A surface that mixes hydrocarbon with charge sets a binder two tasks: to cover the nonpolar side chains closely, and to meet the polar groups without stranding them away from water. The site considered here, on the pEK499-p136 HEPN domain-containing protein from the Telluria group, is such a surface. Leucines, isoleucines, alanines and a methionine lie among acidic residues, histidines and a loop bearing serine and arginine.

Target sequence: MDTPPLVANAMQIAEEHTYRCLGKFFVVFSSIEFKLTLSLTNALFDLKVNPSRPIEQIPFQEKLDGFVHAQIMDSHEDEVHYQQCFAWYRKADILREARNRFAHGRWAFLHHEPHIVHVAGYPDGKQSELRLSLEDLSDLIEVAIAVNVGLERLLNKHE

Starting binder, a 65-residue minibinder: MKEKVLEVADKAKGDPSLKQVFYIVYAVAIAARDSGEKKLTFDEKAELAREVYKIVKERRKKEKQ

Here is the predicted structure of the unmutated complex.
Amino acid sequence: MDTPPLVANAMQIAEEHTYRCLGKFFVVFSSIEFKLTLSLTNALFDLKVNPSRPIEQIPFQEKLDGFVHAQIMDSHEDEVHYQQCFAWYRKADILREARNRFAHGRWAFLHHEPHIVHVAGYPDGKQSELRLSLEDLSDLIEVAIAVNVGLERLLNKHE
Amino acid sequence: MKEKVLEVADKAKGDPSLKQVFYIVYAVAIAARDSGEKKLTFDEKAELAREVYKIVKERRKKEKQ
């Protein structure tokens, strides 16, 4: 028995939208991680400090934490800069959680809204379903782009 | 750990900023963890960076006299 044509189109639209969003998300996230890696690597190189391992081999969370704390150290009690760094960090951490979830698990597409499901975990007990609209994924992409742009601003700031 | 951070900071050209001292602490802390030493929290790293920065800045003032 075939799915009715209008419902099949909605599922196909949701599937194609998800693929486009995931591709863009991971590319933008990779750009963010590359910039963090380069910034930390260059900062240490300029100080003639050799880390015990290449910075690119350090988990994203540790790159993120190291970068943002260094930015806050340079605030010199500037409350506005501190709040901007913290706001940026919160958004970057949302992306980290999304990347960790979406790198694993499986995707499913439903006849009814919300059309998108991501399932993480194993069937033996700790399986988690996340139901998403097309807009939810588009919003995630907007957050990713904003974090990447915000990182550019932080990297170009001179003190 | 403090002494290693001071050693690196003292060899830095010019007057290192607090941000630069934090980067030194960050790198030294990674090495210490990799060799099995106690892991510092970021608050502990920040406090160490402030301590080292104060010492280095005081030493550089005396050198200018």
């Amino acid at each position: 028995m075939d799915t009715p044509p209008l419902v099949a189109n909605a599922m196909q639209i949701a599937e194609e939208h998800t693929y486009r969003c995931l591709g863009k998300f991971f590319v933008v996230f990779s750009s963010i991680e590359f910039k963090l890696t380069l910034s930390l690597t260059n900062a240490l190189f300029d100080l003639k400090v050799n880390p015990s391992r290449p910075i690119e081999q350090i988990p994203f969370q540790e790159k993120l934490d190291g970068f943002v704390h260094a930015q806050i150290m340079d605030s010199h009690e500037d409350e506005v800069h501190y709040q901007q760094c913290f706001a940026w960090y919160r958004k970057a951490d949302i992306l980290r959680e999304a990347r960790n979830r979406f790198a694993h698990g499986r995707w499913a597409f439903l006849h009814h809204e919300p059309h998108i499901v991501h399932v993480a975990g194993y069937p033996d007990g700790k399986q988690s379903e996340l139901r998403l609209s097309l807009e939810d994924l588009s919003d995630l992409i907007e957050v990713a782009i904003a974090v990447n742009v915000g990182l550019e601003r932080l990297l170009n700031k001179h003190e | 750990m403090k002494e290693k951070v001071l050693e690196v900071a003292d060899k830095a050209k010019g007057d290192p900023s607090l941000k630069q001292v934090f980067y030194i602490v960050y790198a030294v802390a990674i090495a210490a963890r990799d060799s099995g030493e106690k892991k510092l929290t970021f608050d502990e790293k920040a406090e160490l960076a402030r301590e080292v920065y104060k010492i280095v800045k005081e030493r550089r003032k005396k050198e200018k006299q």

The binder lays its second helix across the site, with support from its third. Each candidate makes one or more swaps in the parent, the best design up to that point. All structures and effects described here come from computational prediction of the interface, and none has been measured.

## Candidate 1: Y26H

Relative to the parent, Y26H greatly reduces predicted binding. The tyrosine, in the second helix, rests on target G66 and hydrogen-bonds to the backbone of target E62. Histidine keeps both contacts and adds target D65, but binder A27 and I30 lose their packing on target L44 and I58. Keeping the hydrogen bond is evidently not enough; the smaller, more polar ring probably seats the helix less well.

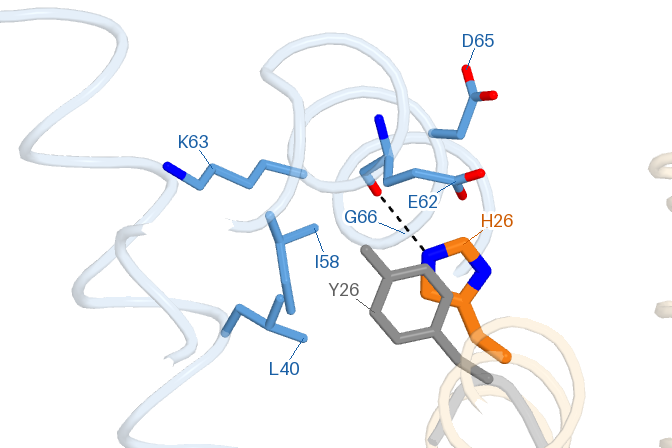
Y26H near target E62, D65 and G66, with the old side chain gray, the new one orange and target residues blue. These views use one predicted model apiece and draw its polar contacts as dashes; the text goes by what most predictions agree on, which may be fewer bonds.

## Candidate 2: A27E

Between the parent and the A27E variant, neither is predicted to be the better binder. The alanine, in the second helix, packs against target L44. Glutamate retains this, reaches target V49 and P51, and hydrogen-bonds to the backbone and side chain of target S52. However, binder D34 gives up its own bond to S52 and binder I30 leaves target I58, so gains and losses may cancel.

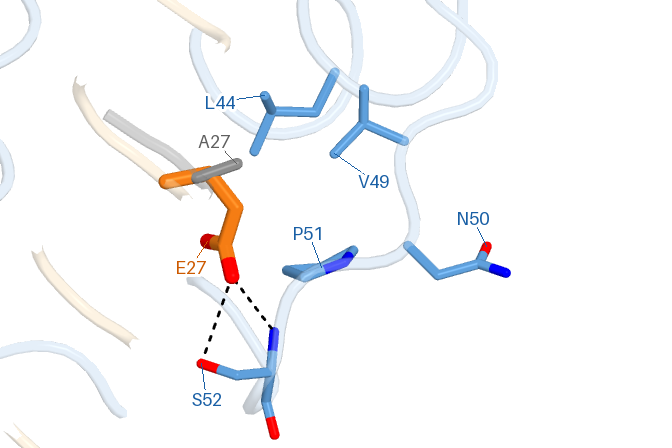
A27E with target L44, V49, P51 and S52.

## Candidate 3: F22W+Y23R+A27L

On the computed evidence, F22W+Y23R+A27L is a large loss for binding. In the parent, these second-helix residues cover much of the site: F22 lies on target H69, A70 and M73, Y23 on target L40, A43 and A70, and A27 on target L44. The variant cannot be placed reliably on the target. Added bulk and a charge facing hydrocarbon are both plausible causes, but no single swap can be blamed.

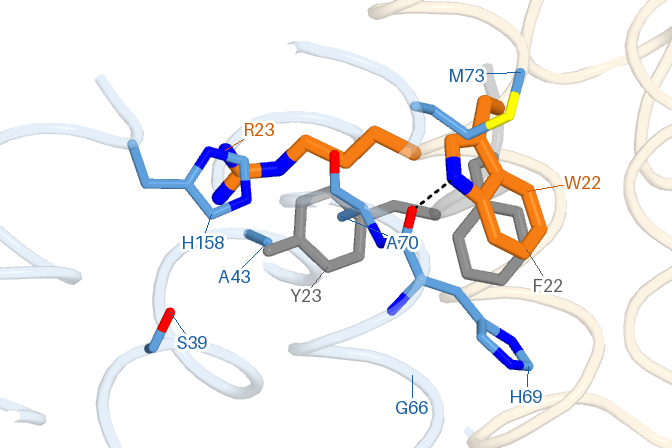
F22W and Y23R near target A43, H69, A70 and M73.

## Candidate 4: R33Y

The predicted effect of R33Y is to improve binding. The arginine, in the second helix, forms a salt bridge with target E62 but also lies near the like charge of target R53. Tyrosine makes no lasting target contact, and binder K39 now pairs with E62, although binder I30 slips off target I58. The likely benefit is removing a repulsion while another residue supplies the salt bridge. R33Y is carried forward.

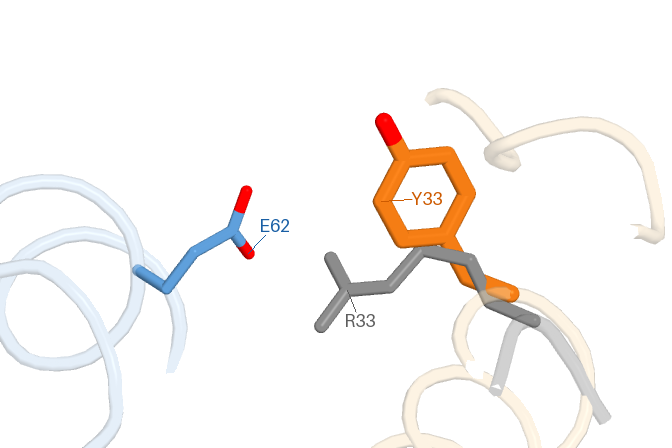
R33Y with target E62.

## Candidate 5: A12Q

Of the parent and the A12Q variant, the variant is the better binder in the model. The alanine, in the loop after the first helix, has no stable contact with the target. Glutamine is long enough to hydrogen-bond to the backbone of target L47, which plausibly secures this edge of the interface. Packing also shifts elsewhere, with binder I30 returning to target I58. A12Q joins R33Y in the parent.

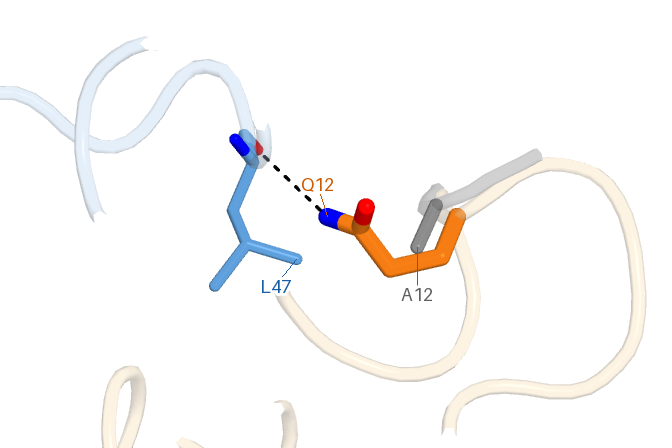
A12Q with target L47.

## Candidate 6: Q20H

By prediction, Q20H is of little consequence for binding. Glutamine and histidine at this second-helix position both pack against target L47. The leucine seems to need only some covering surface, which either side chain provides, and the parent stays as it is.

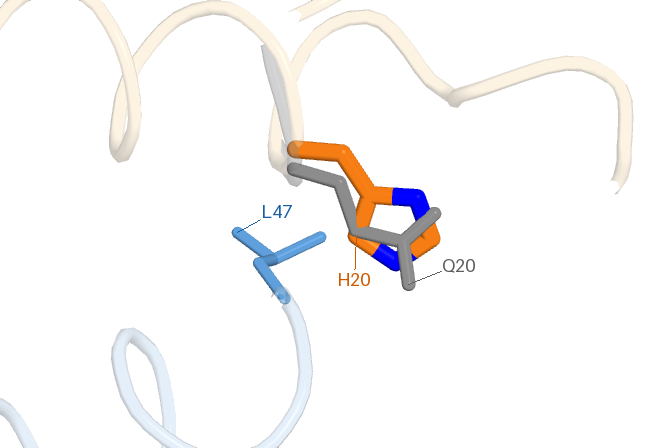
Q20H with target L47.

## Candidate 7: A49M

What A49M does to modelled binding is reduce it sharply. The alanine, in the third helix, only grazes target M73, whereas methionine packs against it. The added contact does not explain the loss. One possibility is crowding, since binder L18 and F22 already cover M73.

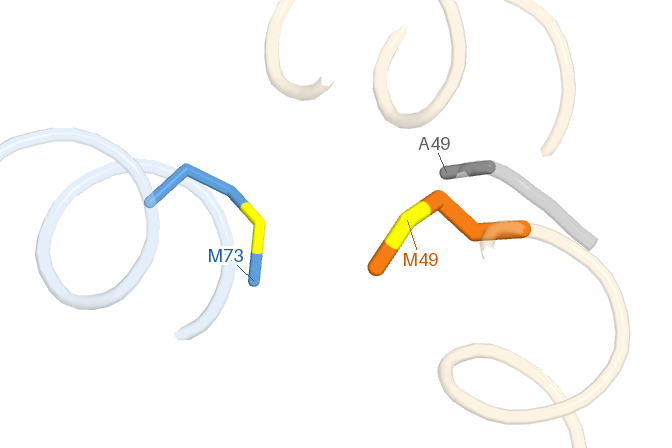
A49M with target M73.

## Candidate 8: V8I+Q12E+L18N

Of the parent and the V8I+Q12E+L18N variant, the parent is predicted to bind better. Position 8, in the first helix, only brushes target V49 with either side chain. In the loop, glutamate loses the glutamine's hydrogen bond to the backbone of target L47, as might be expected when an amide donor becomes a carboxylate. In the second helix, asparagine still meets target M73 but offers it a polar group in place of leucine's hydrocarbon. Either of the last two changes could be costly, and their effects cannot be separated.

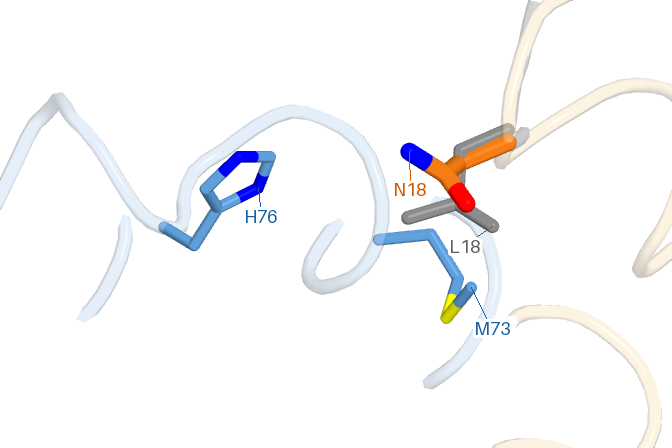
L18N with target M73 and H76.

## Candidate 9: F22Y

As modelled, F22Y is neutral for binding. The phenylalanine, in the second helix, now spans target G66, H69, A70 and M73. Tyrosine keeps the last three and adds a hydrogen bond to H69, while the G66 contact disappears and binder F42 leaves target D65. The shared ring probably does most of the work, with the hydroxyl bringing no net benefit.

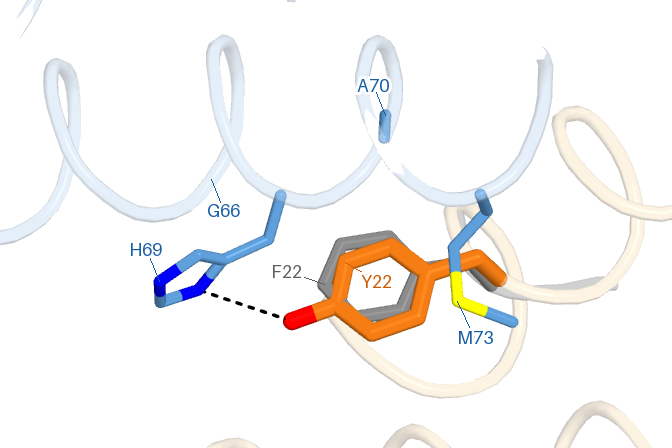
F22Y with target G66, H69, A70 and M73.

## Candidate 10: Y23L

Relative to the parent, Y23L does essentially nothing to predicted binding. The tyrosine, in the second helix, covers target L40, A43, L47 and A70. Leucine reaches only L47 and A70; elsewhere, binder I30 leaves target I58 and binder D34 settles against target R53. Despite the smaller footprint, an aliphatic side chain appears to serve this nonpolar patch about as well as a ring. The parent keeps its tyrosine.

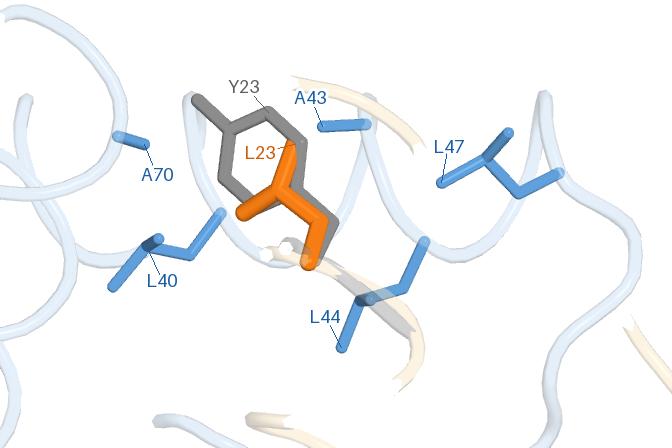
Y23L with target L40, A43, L44, L47 and A70.

## Candidate 11: F22T

Between the parent and the F22T variant, the parent is by far the better binder in the model. Where phenylalanine lies across target G66, H69, A70 and M73, threonine touches only H69. The short, partly polar side chain presumably leaves too much of the target helix uncovered, and its branching close to the backbone is also a poor fit for the binder's own helix.

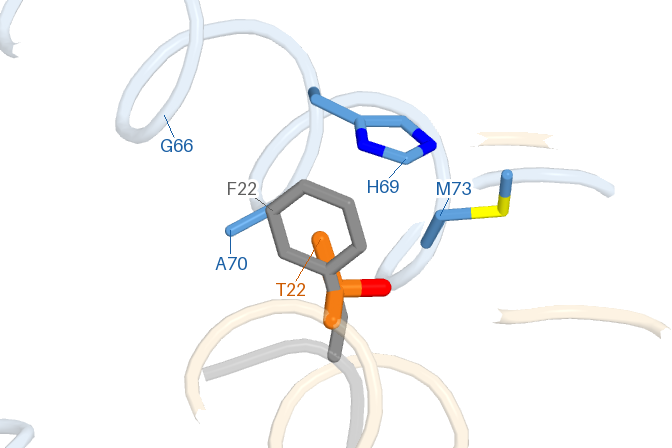
F22T with target G66, H69, A70 and M73.

## Candidate 12: K45Y

On the computed evidence, K45Y is neither a gain nor a loss for binding. The lysine, in the third helix, is at the limit of contact with target E62, and tyrosine finds no regular partner on the target. A hydrogen bond appears between binder D43 and target H69 without changing the outcome. In this parent, position 45 seems too peripheral to matter much.

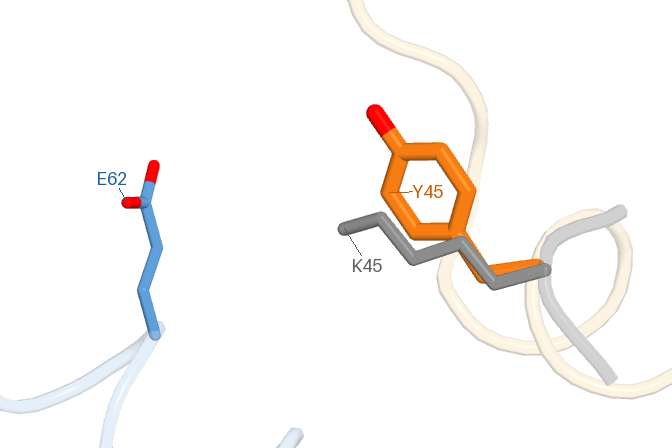
K45Y with target E62.

## Candidate 13: A49L

The predicted effect of A49L is to reduce binding greatly. Like methionine, leucine turns the alanine's glancing contact with target M73 into direct packing. Binder D34 also gains packing on target R53, and the backbone of binder F42 hydrogen-bonds to target H69. These contacts do not account for the result. With two larger hydrophobic residues faring alike, the reasonable inference is that this third-helix position has little spare room.

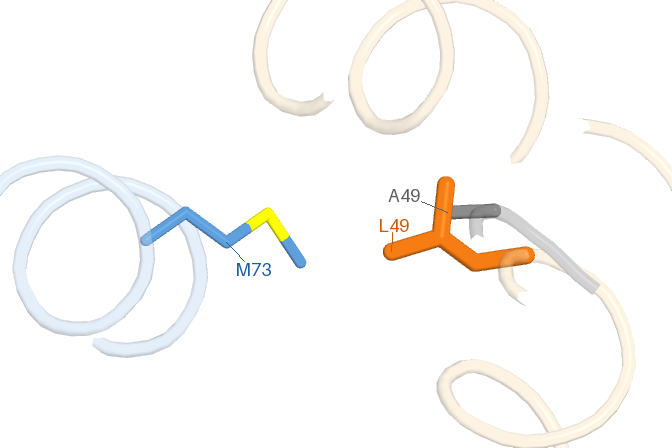
A49L with target M73.

## Candidate 14: D34S

Of the parent and the D34S variant, the parent is expected to bind better. The aspartate, in the second helix, engages the target loop through a hydrogen bond to S52 and a salt bridge with R53. Serine, shorter and uncharged, scarcely reaches either. Binder I30 also loses target I58, while binder A27 gains target V49. The loop appears to favor a carboxylate, which can serve its hydroxyl and its positive charge at once.

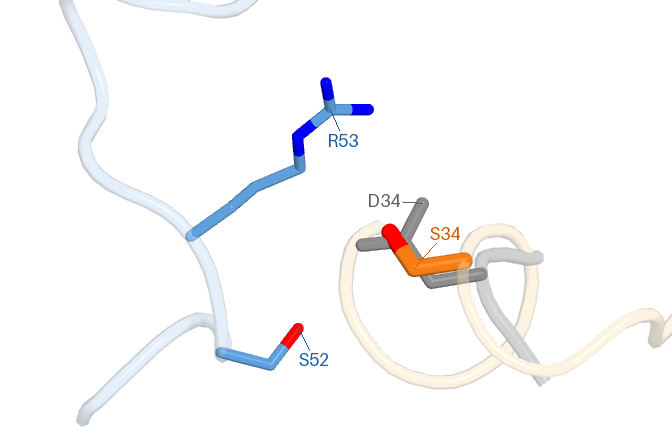
D34S with target S52 and R53.

## Candidate 15: A31I

By prediction, A31I makes no real difference to binding. The alanine, in the second helix, just skims target S52, whereas isoleucine packs on target P51 and S52. Binder A27, I30 and D34 also gain contacts along this loop. The extra bulk is tolerated, but packing against a probably exposed edge seems to earn little, and the swap is not retained.

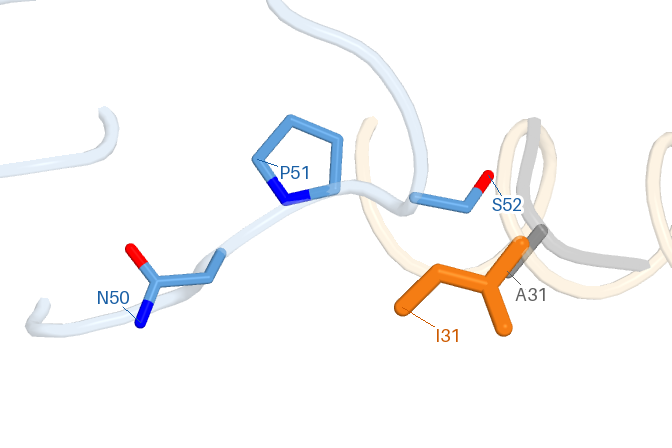
A31I with target N50, P51 and S52.

## Candidate 16: I30W

What I30W does to modelled binding is reduce it. The isoleucine, in the second helix, packs on target I58. Tryptophan keeps that contact and spreads onto target R53 and E62, but binder Y26 loses target L40. The large ring may be trading a useful nonpolar contact for less useful ones with charged side chains that prefer water.

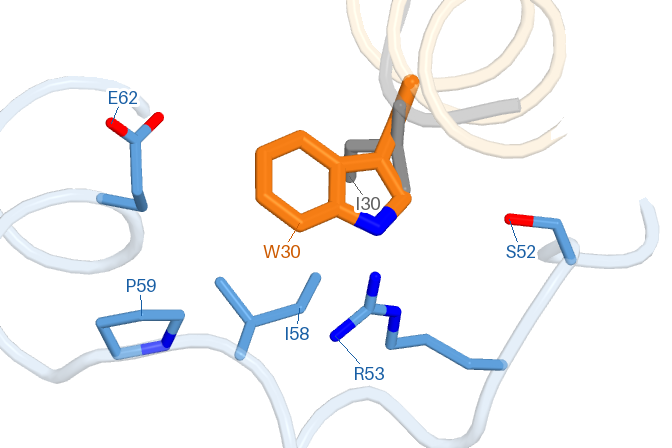
I30W with target R53, I58 and E62.

## Candidate 17: A27E

Between the parent, which now carries R33Y and A12Q, and its A27E variant, the parent is predicted to be much the better binder. As in candidate 2, glutamate reaches target V49 and P51 and bonds twice to target S52, while binder D34 loses its bond to S52 and binder I30 leaves target I58. This time, however, the alanine's packing on target L44 is lost too. That may contribute to the difference, and it shows that a swap tolerated in one parent can be costly in another.

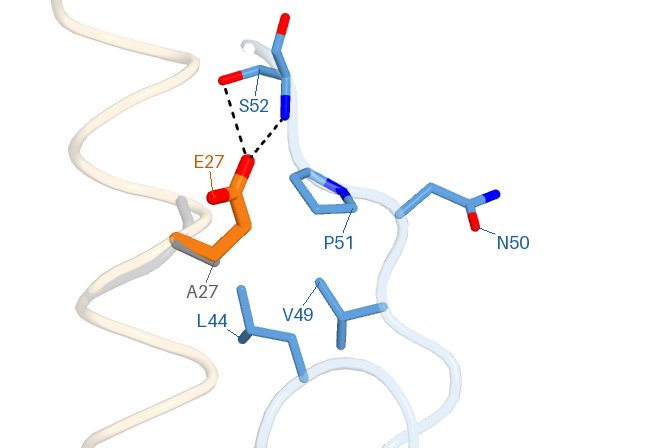
A27E with target L44, V49, P51 and S52.

## Candidate 18: K13E+Y26F+F42A

As modelled, K13E+Y26F+F42A is a gain for binding. Neither residue at loop position 13 holds a contact with the target. In the second helix, phenylalanine keeps the tyrosine's packing on target L40 and G66 but gives up the hydrogen bond to the backbone of target E62. In the third helix, alanine retains target H69 and relinquishes target D65 and G66. The contacts alone do not explain the gain; shedding bulk and a confined hydroxyl may let the helices seat better. All three swaps are carried forward, and none can be credited individually.

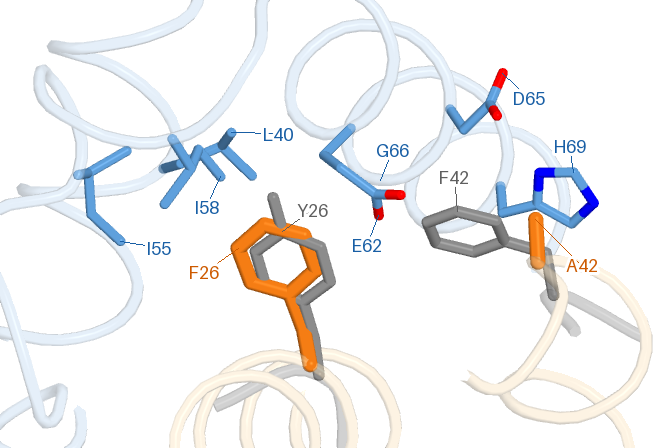
Y26F and F42A near target L40, E62, D65, G66 and H69.

## Candidate 19: F22A

Relative to this new parent, F22A reduces predicted binding. Alanine keeps contact with target A70 and M73 but loses G66 and H69. Binder Y23 also leaves target L47 and binder A42 leaves H69, although binder F26 gains target L44 and the backbone of binder A46 bonds to H69. As with threonine, a small side chain seems unable to replace the ring's broad coverage.

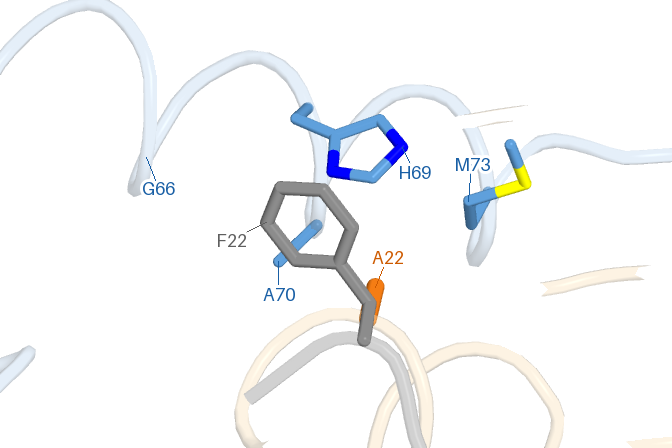
F22A with target G66, H69, A70 and M73.

## The resulting design

The best design overall is candidate 18, which carries A12Q+K13E+Y26F+R33Y+F42A. It is predicted to bind far better than the starting binder, and its interface is modelled with confidence.

Final binder: MKEKVLEVADKQEGDPSLKQVFYIVFAVAIAAYDSGEKKLTADEKAELAREVYKIVKERRKKEKQ

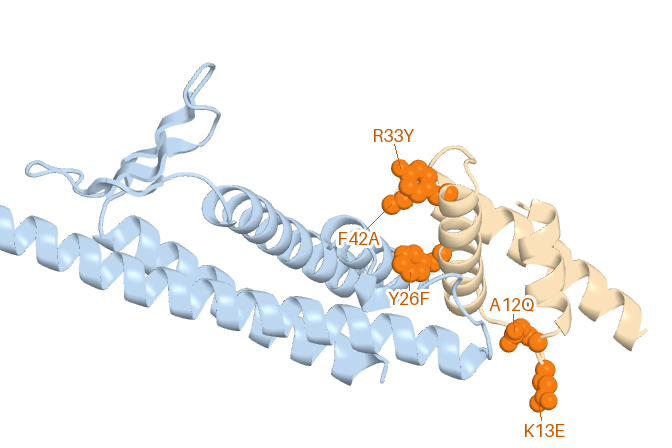
The whole final complex, with the target pale blue, the binder pale orange and the side chains that differ from the start as orange spheres.

## What the target asks of a binder

The predictions favor a nonpolar face on the second helix. Position 22 does best with phenylalanine or tyrosine over target H69, A70 and M73, and position 23 accepts tyrosine or leucine against target L47 and A70. A six-membered ring suits position 26 over target L40 and G66, and its hydroxyl is dispensable, at least alongside K13E and F42A. Binder L18, A27 and I30 complete the face on target M73, L44 and I58.

Around that face, the models favor well-matched polar partners: binder Q12 for the backbone of target L47, and binder D34 for target S52 and R53. In the final complex, binder K39 and K45 also pair with target E62, binder K19 with target D74, and binder D43 with target H69, though none of these is shown to be essential. Positions 20, 31 and 45 tolerate the swaps tried.

The predictions argue against arginine at position 33 near target R53, small residues at 22, histidine at 26, glutamate at 27, and added bulk at 30 or 49. On this surface, a side chain that fits its space and matches its neighbors tends to be favored over one that simply touches more of the target.